# Side-chain substitutions in a minibinder for [ribosomal protein bS18]-alanine N-acetyltransferase

The binder covers a surface of [ribosomal protein bS18]-alanine N-acetyltransferase where strands carrying hydrophobic and charged side chains meet a helix and several loops. It is a 93-residue minibinder that lies against this surface with helices 1 and 3. All structures and changes in binding described here are computed, not measured.

Target sequence: MTLDDVPAVNALEQKLFPVDAWPLQMFFDELSQPETRRYLVAESSDGIVGYAGLMCIEPIADVQTIAVVPEYEGQGIGSTLLTGLIEEARRRRAADVLLEVRADNPRAQQLYVRFGFEQIHIRPRYYRDGVDALIMRLQLAANPEEGPQP

Starting binder sequence: NRMSQGSIEGYLAYVRYAYGRIKGMLDKIIENYPEIDPELLEKIKELFKEFKKLKEELEKKFDDEKLKEFIALNFKLFRLLRQYILKVEEAQQ

In silico complex, binder last:
């Protein structure tokens, strides 16, 4: 994601999250901090169709946002964006990747479970509409197949 | 596992950074835009008191369950602060 992408990303943000959209200025603030942030766009022939962002303070990486245009869902764009964030977290030596997801968003939760995220906490009635938030964690430090065997 | 002395220092670095980010956002709101949504601002201030206490407890004695509580409260405060800032932007349009 570049500064030139922000107007298009913010327009999508307003459309995708009418209640919980990011303020425009926050996208600019995040991009001004490249030492701790990494933001990605997914492009098609029709322009930007998804975006994601990570904040990494070793050993924790924090998914700031991840979104895909509904017309492009089911094409692996969400998986590609999440893979890109996880690889950036590994490059930055994170041990954990954290995210927040609505309890009423089973599609996102299933994606995260497929990547190995586990729920570590729940906050009752986190959102204005009374929906709970799930806090999920992916541990990067131990791969059972590649684990540190003696 | 990875919970060595160096790992604990790293988790505390995250805790301090996340705290500073939330505090910085809150301080700017209190200084510049306290009138936009006073009820939401009071809710944020009450949750921030708990957040500060968790940070201080983690600094005295690192505990994995308190870290999980801190992380959850960080996400909640960040969301509420975003909502407040969005209302500030809408009021300026």
């Amino acid at each position: 994601m570049t500064l030139d992408d922000v107007p298009a990303v913010n327009a999508l943000e307003q459309k995708l999250f009418p209640v919980d959209a990011w303020p425009l200025q926050m996208f600019f603030d995040e991009l001004s901090q490249p030492e701790t942030r990494r933001y990605l766009v997914a492009e098609s022939s029709d322009g930007i169709v998804g975006y994601a962002g990570l904040m990494c303070i070793e050993p924790i990486a924090d998914v700031q946002t991840i979104a895909v245009v509904p017309e492009y869902e089911g094409q692996g764009i969400g998986s590609t964006l999440l893979t890109g964030l996880i690889e950036e977290a590994r490059r930055r030596r994170a041990a954990d990747v954290l995210l927040e997801v609505r309890a009423d968003n089973p599609r996102a939760q299933q994606l995260y479970v497929r990547f190995g995220f586990e729920q570590i906490h729940i906050r009752p009635r986190y959102y204005r509409d009374g929906v709970d938030a799930l806090i999920m964690r992916l541990q990067l430090a131990a791969n059972p197949e590649e684990g540190p065997q003696p | 596992n990875r919970m060595s002395q160096g790992s604990i220092e790293g988790y505390l670095a995250y805790v301090r950074y996340a705290y500073g980010r939330i505090k910085g956002m809150l301080d700017k709101i209190i200084e510049n835009y306290p009138e936009i949504d006073p009820e939401l601002l009071e809710k944020i201030k009450e949750l921030f008191k708990e957040f500060k206490k968790l940070k201080e407890e983690l600094e005295k004695k690192f505990d994995d369950e308190k870290l999980k509580e801190f992380i959850a409260l960080n996400f909640k405060l960040f969301r509420l602060l975003r909502q407040y800032i969005l209302k500030v932007e809408e009021a300026q349009q």

Each variant is made from the best design so far and compared with it. All substitutions are in the binder.

## Helix 1 and the target's strands

The binder with Y11F is predicted to underperform the starting design by a wide margin. Y11 rests against target P59 and I60 and hydrogen-bonds to target D96. Phenylalanine keeps the ring but lacks the hydroxyl, which suggests that this hydrogen bond matters. The variant cannot be placed reliably on the target, so its own contacts are unknown.

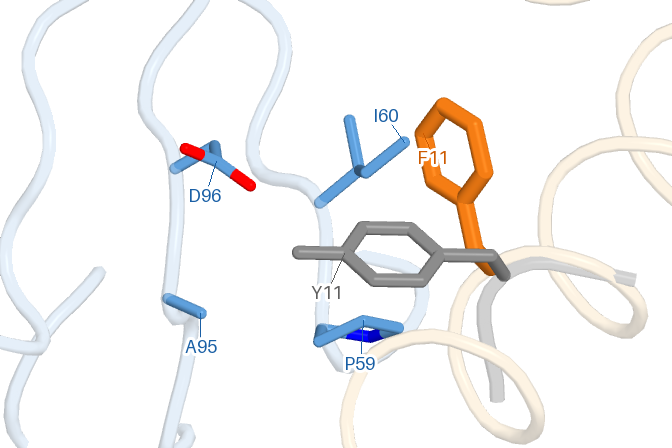
Y11F is overlaid on the earlier pose near target P59, I60 and D96, with the old side chain gray, the new one orange and target residues blue. These views use one predicted model apiece and draw its polar contacts as dashes; the discussion ignores those that don't recur across predictions.

The next substitution modeled is R21Q, and it appears to impair binding severely. R21 forms a salt bridge with target E30, hydrogen-bonds to target Q64 and lies against target M55, although it is also near the positive target R37. No dependable pose emerges for the variant. Glutamine is shorter and neutral, and losing the salt bridge probably outweighs any relief from repulsion.

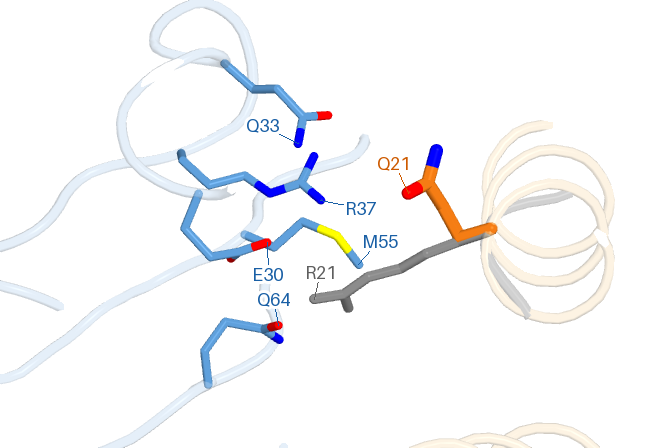
R21Q is overlaid on the earlier pose near target E30, R37, M55 and Q64.

Y14V is expected to lower affinity sharply. Y14 covers target I57 and I60 and hydrogen-bonds to target D62. The variant's placement is uncertain, but valine offers no hydroxyl and much less surface, so it plausibly fills neither role. The starting design remains the best so far.

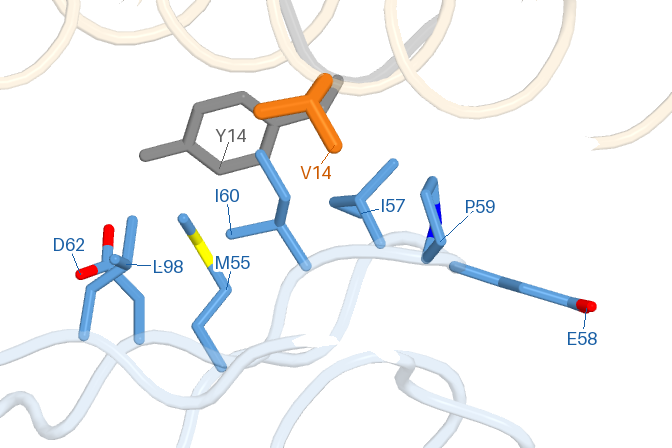
Y14V is overlaid on the earlier pose near target I57, I60 and D62.

## Helix 3 and the target's strands

Turning to F75V, the prediction is that it hurts binding badly. The F75 ring lies across target D62, L98, L99, E100 and I135. Valine would probably leave much of that space empty, though the variant yields no trustworthy pose to confirm this. F75 is retained.

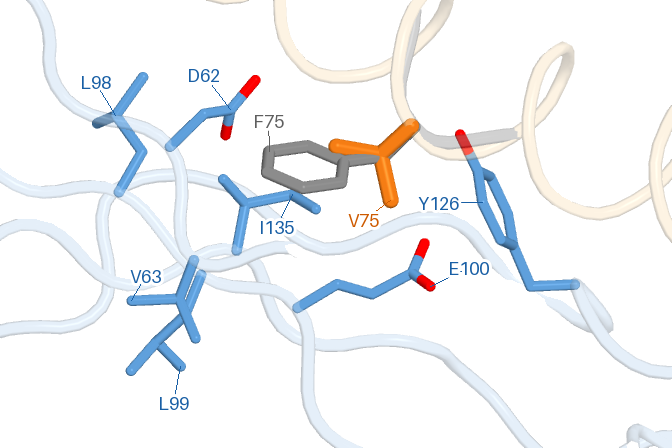
F75V is overlaid on the earlier pose near target D62, L98, E100 and I135.

## Binder position 17 and the far end of helix 3

In the variant with Y17L and Q83N, the predicted interaction is greatly weakened. On helix 1, leucine preserves the packing of Y17 against target M55 and I57 but loses its hydrogen bonds to target Q33 and R37. On helix 3, Q83 only grazes target D20 and R128, and asparagine grazes D20 alone. The lost hydrogen bonds are the likelier cause, but the substitutions are not tested separately.

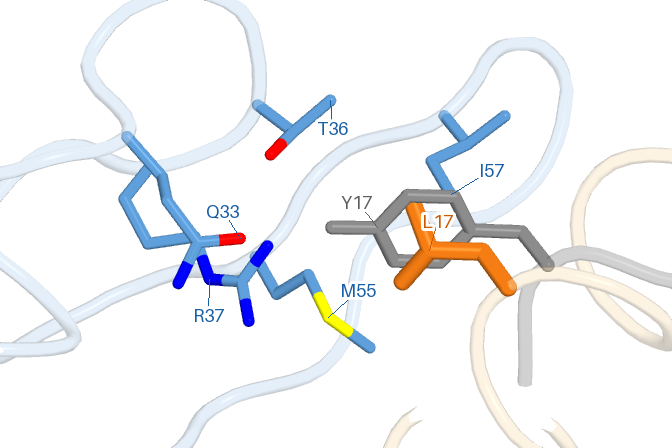
Y17L is shown with target Q33, R37, M55 and I57.

The computed ranking places Y17K with L86A far below the best design so far. Lysine retains only the contact with target I57 and puts a positive charge in the neighborhood of target R37. L86 sits against target A21 and P23, whereas alanine scarcely reaches P23. Binder E89 also loses its hydrogen bonds to the backbone of target L24 and Q25. Either substitution could be responsible, and the starting design stays in place.

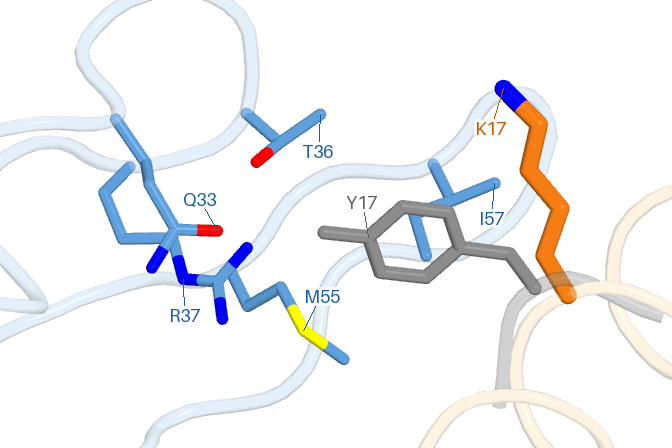
Y17K is shown with target Q33, R37, M55 and I57.

## Helix 3 and the flanking target loops

The binder with K76Q is predicted to outbind the best design so far. K76 holds a positive charge close to target R123, and glutamine replaces that pairing with a hydrogen bond. The packing and backbone hydrogen bond with target Y126 persist, and binder A72 gains contact with target I135. Relief of repulsion is a plausible explanation, and K76Q is carried forward.

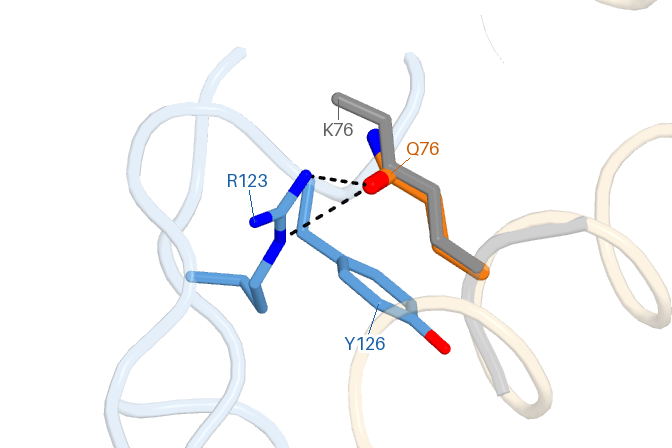
K76Q is shown with target R123 and Y126.

Modeled together, A72I and R79W appear to impair binding greatly. Isoleucine touches the same target residues as A72, namely H121, R123 and I135. Tryptophan gives up the salt bridges of R79 with target D20 and E100, and lies against target R125 and R128 instead of Y126 and Y127. Some contacts form elsewhere, including binder L40 with target Y127, but binder Y14 loses target D62 and binder F75 loses its backbone hydrogen bond with target Y126. Lost charge pairing and added bulk may both contribute, and neither substitution is kept.

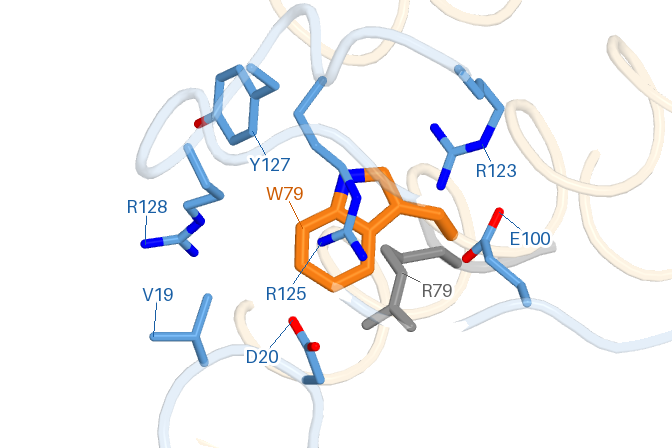
R79W is shown with target D20, E100, R125, Y127 and R128.

I85L is expected to leave affinity essentially intact. Both side chains rest on target P23, suggesting that this hydrophobic contact tolerates a change in branching. The best design so far keeps I85.

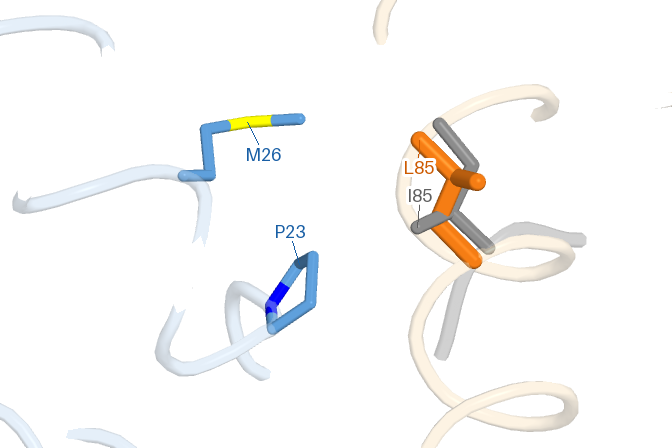
I85L is shown with target P23 and M26.

## The binder's N-terminal loop and helix 3

The pairing of R2E with F75V is predicted to hurt binding severely. Position 2, in the N-terminal loop, makes no lasting target contact as either residue. V75 touches target E100, Y126 and I135 but lacks the ring's contacts with target D62, L98 and L99, and the backbone hydrogen bond with Y126 disappears. Binder R79 also loses its salt bridge with target E100, and binder Y14 and A72 lose some packing. Given its earlier result alone, F75V is the probable cause, and the pair is dropped.

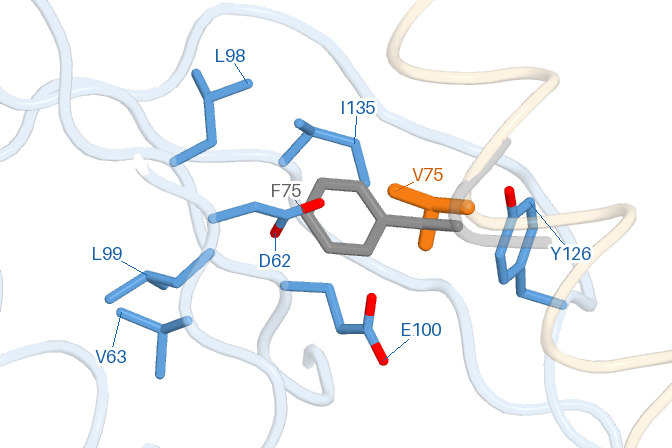
F75V is shown with target D62, L98, E100, Y126 and I135.

In the variant with K68I and R82N, both on helix 3, the predicted interaction is strengthened. Isoleucine keeps the contact of K68 with target I120, adds target H121 and removes a positive charge near target R137. At position 82, arginine lies against target W22 and M26, while asparagine lies against P23 and M26, and binder F78 now reaches W22. Reduced repulsion and rearranged packing could each help, so neither substitution can be credited alone. Both are carried forward.

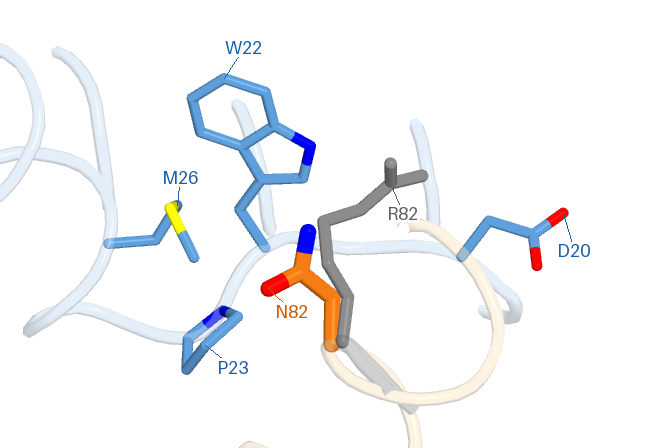
R82N is shown with target D20, W22, P23 and M26.

The prediction for S4F places it above the best design so far. S4 has no stable contact with the target, whereas phenylalanine settles against target D96 and R137. Neighboring binder M3 gains a backbone hydrogen bond with R137. The larger side chain seems to anchor the N-terminal loop and extend the interface, and S4F is kept.

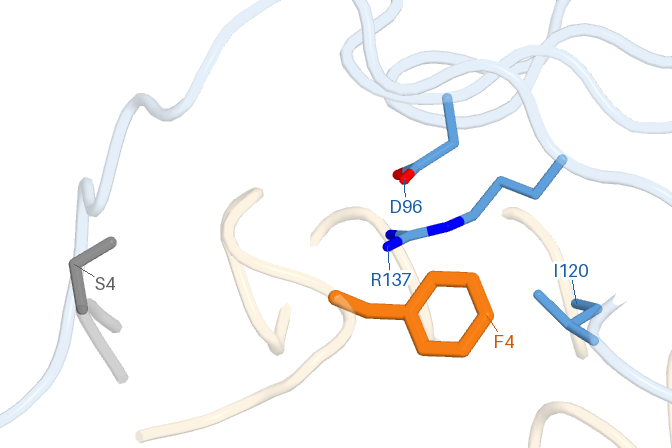
S4F is shown near target D96, I120 and R137, with the previous binder overlaid on the new pose.

## Helix 3 beside the target's helix and loops

The binder with F78D roughly matches the best design so far in predicted binding. F78 contacts target W22 and M26, while aspartate only brushes M26. The contacts do not explain why losing this packing costs so little. F78 stays.

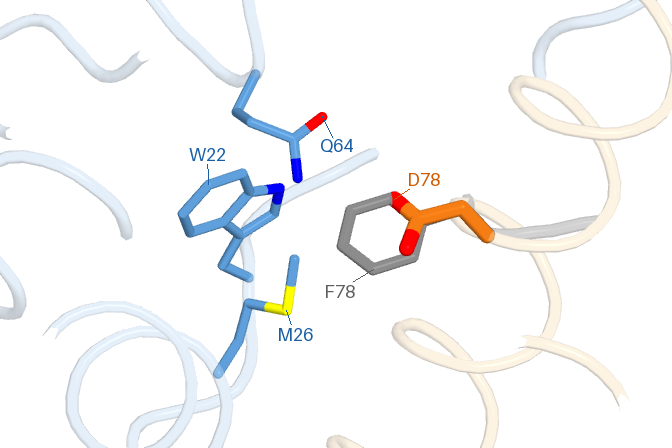
F78D is shown with target W22, M26 and Q64.

When Q76E is modeled, binding appears largely unaffected. The hydrogen bond to target R123 becomes a salt bridge, the contacts with target Y126 remain, and binder F75 picks up contact with target I135. Because glutamate and glutamine fare alike, the earlier gain here probably owes more to removing lysine than to the particular bond formed. Q76 is retained.

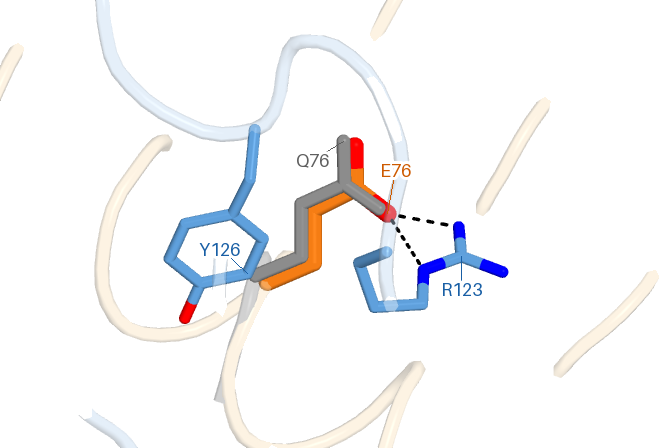
Q76E is shown with target R123 and Y126.

E89Y is expected to leave affinity about the same. Tyrosine maintains the contact of E89 with target P23 but not its hydrogen bonds to the backbone of target L24 and Q25. These bonds may add little at the edge of the interface, or the ring may compensate for them. The substitution is not adopted.

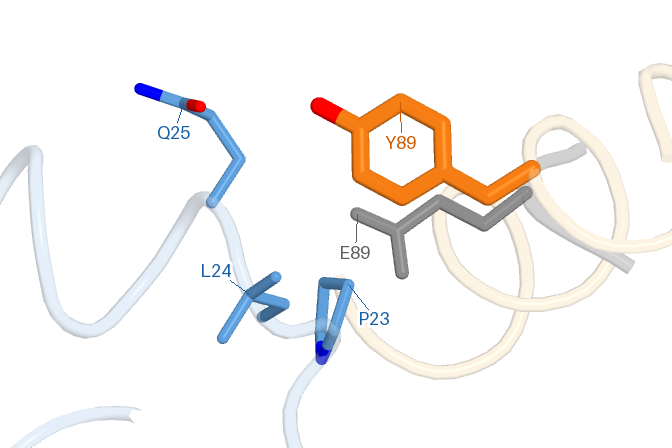
E89Y is shown with target P23, L24 and Q25.

## The interface as a whole

The best design overall carries S4F, K68I, K76Q and R82N. It is predicted to bind far better than the starting design, and its interface is modeled with confidence.

Final binder sequence: NRMFQGSIEGYLAYVRYAYGRIKGMLDKIIENYPEIDPELLEKIKELFKEFKKLKEELEKKFDDEKLIEFIALNFQLFRLLNQYILKVEEAQQ

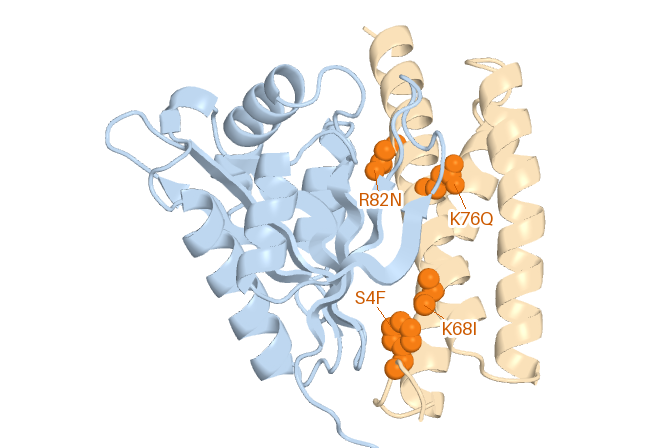
The final complex is shown with the target pale blue, the binder pale orange and the side chains that differ from the start as orange spheres.

The predictions favor side chains on helix 1 that combine packing with polar bonds. Binder Y11, Y14 and Y17 cover the target's hydrophobic patch around M55, I57 and I60 while bonding to target D96, D62, and Q33 and R37, respectively. Binder R21 supplies a long, positive partner for target E30. On helix 3, the predictions favor a large aromatic ring at position 75 and probably arginine at 79, opposite target D20 and E100. Support for Y17, R79 and L86 comes only from paired substitutions.

Around this core, they favor glutamine or glutamate at binder position 76, phenylalanine at 4, and I68 together with N82. Positions 78, 85 and 89 tolerate the substitutions tried. They disfavor shrinking the central aromatic side chains, removing the tyrosine hydroxyls or the arginines that face target acids, and placing lysine beside target R123 or, less certainly, R137.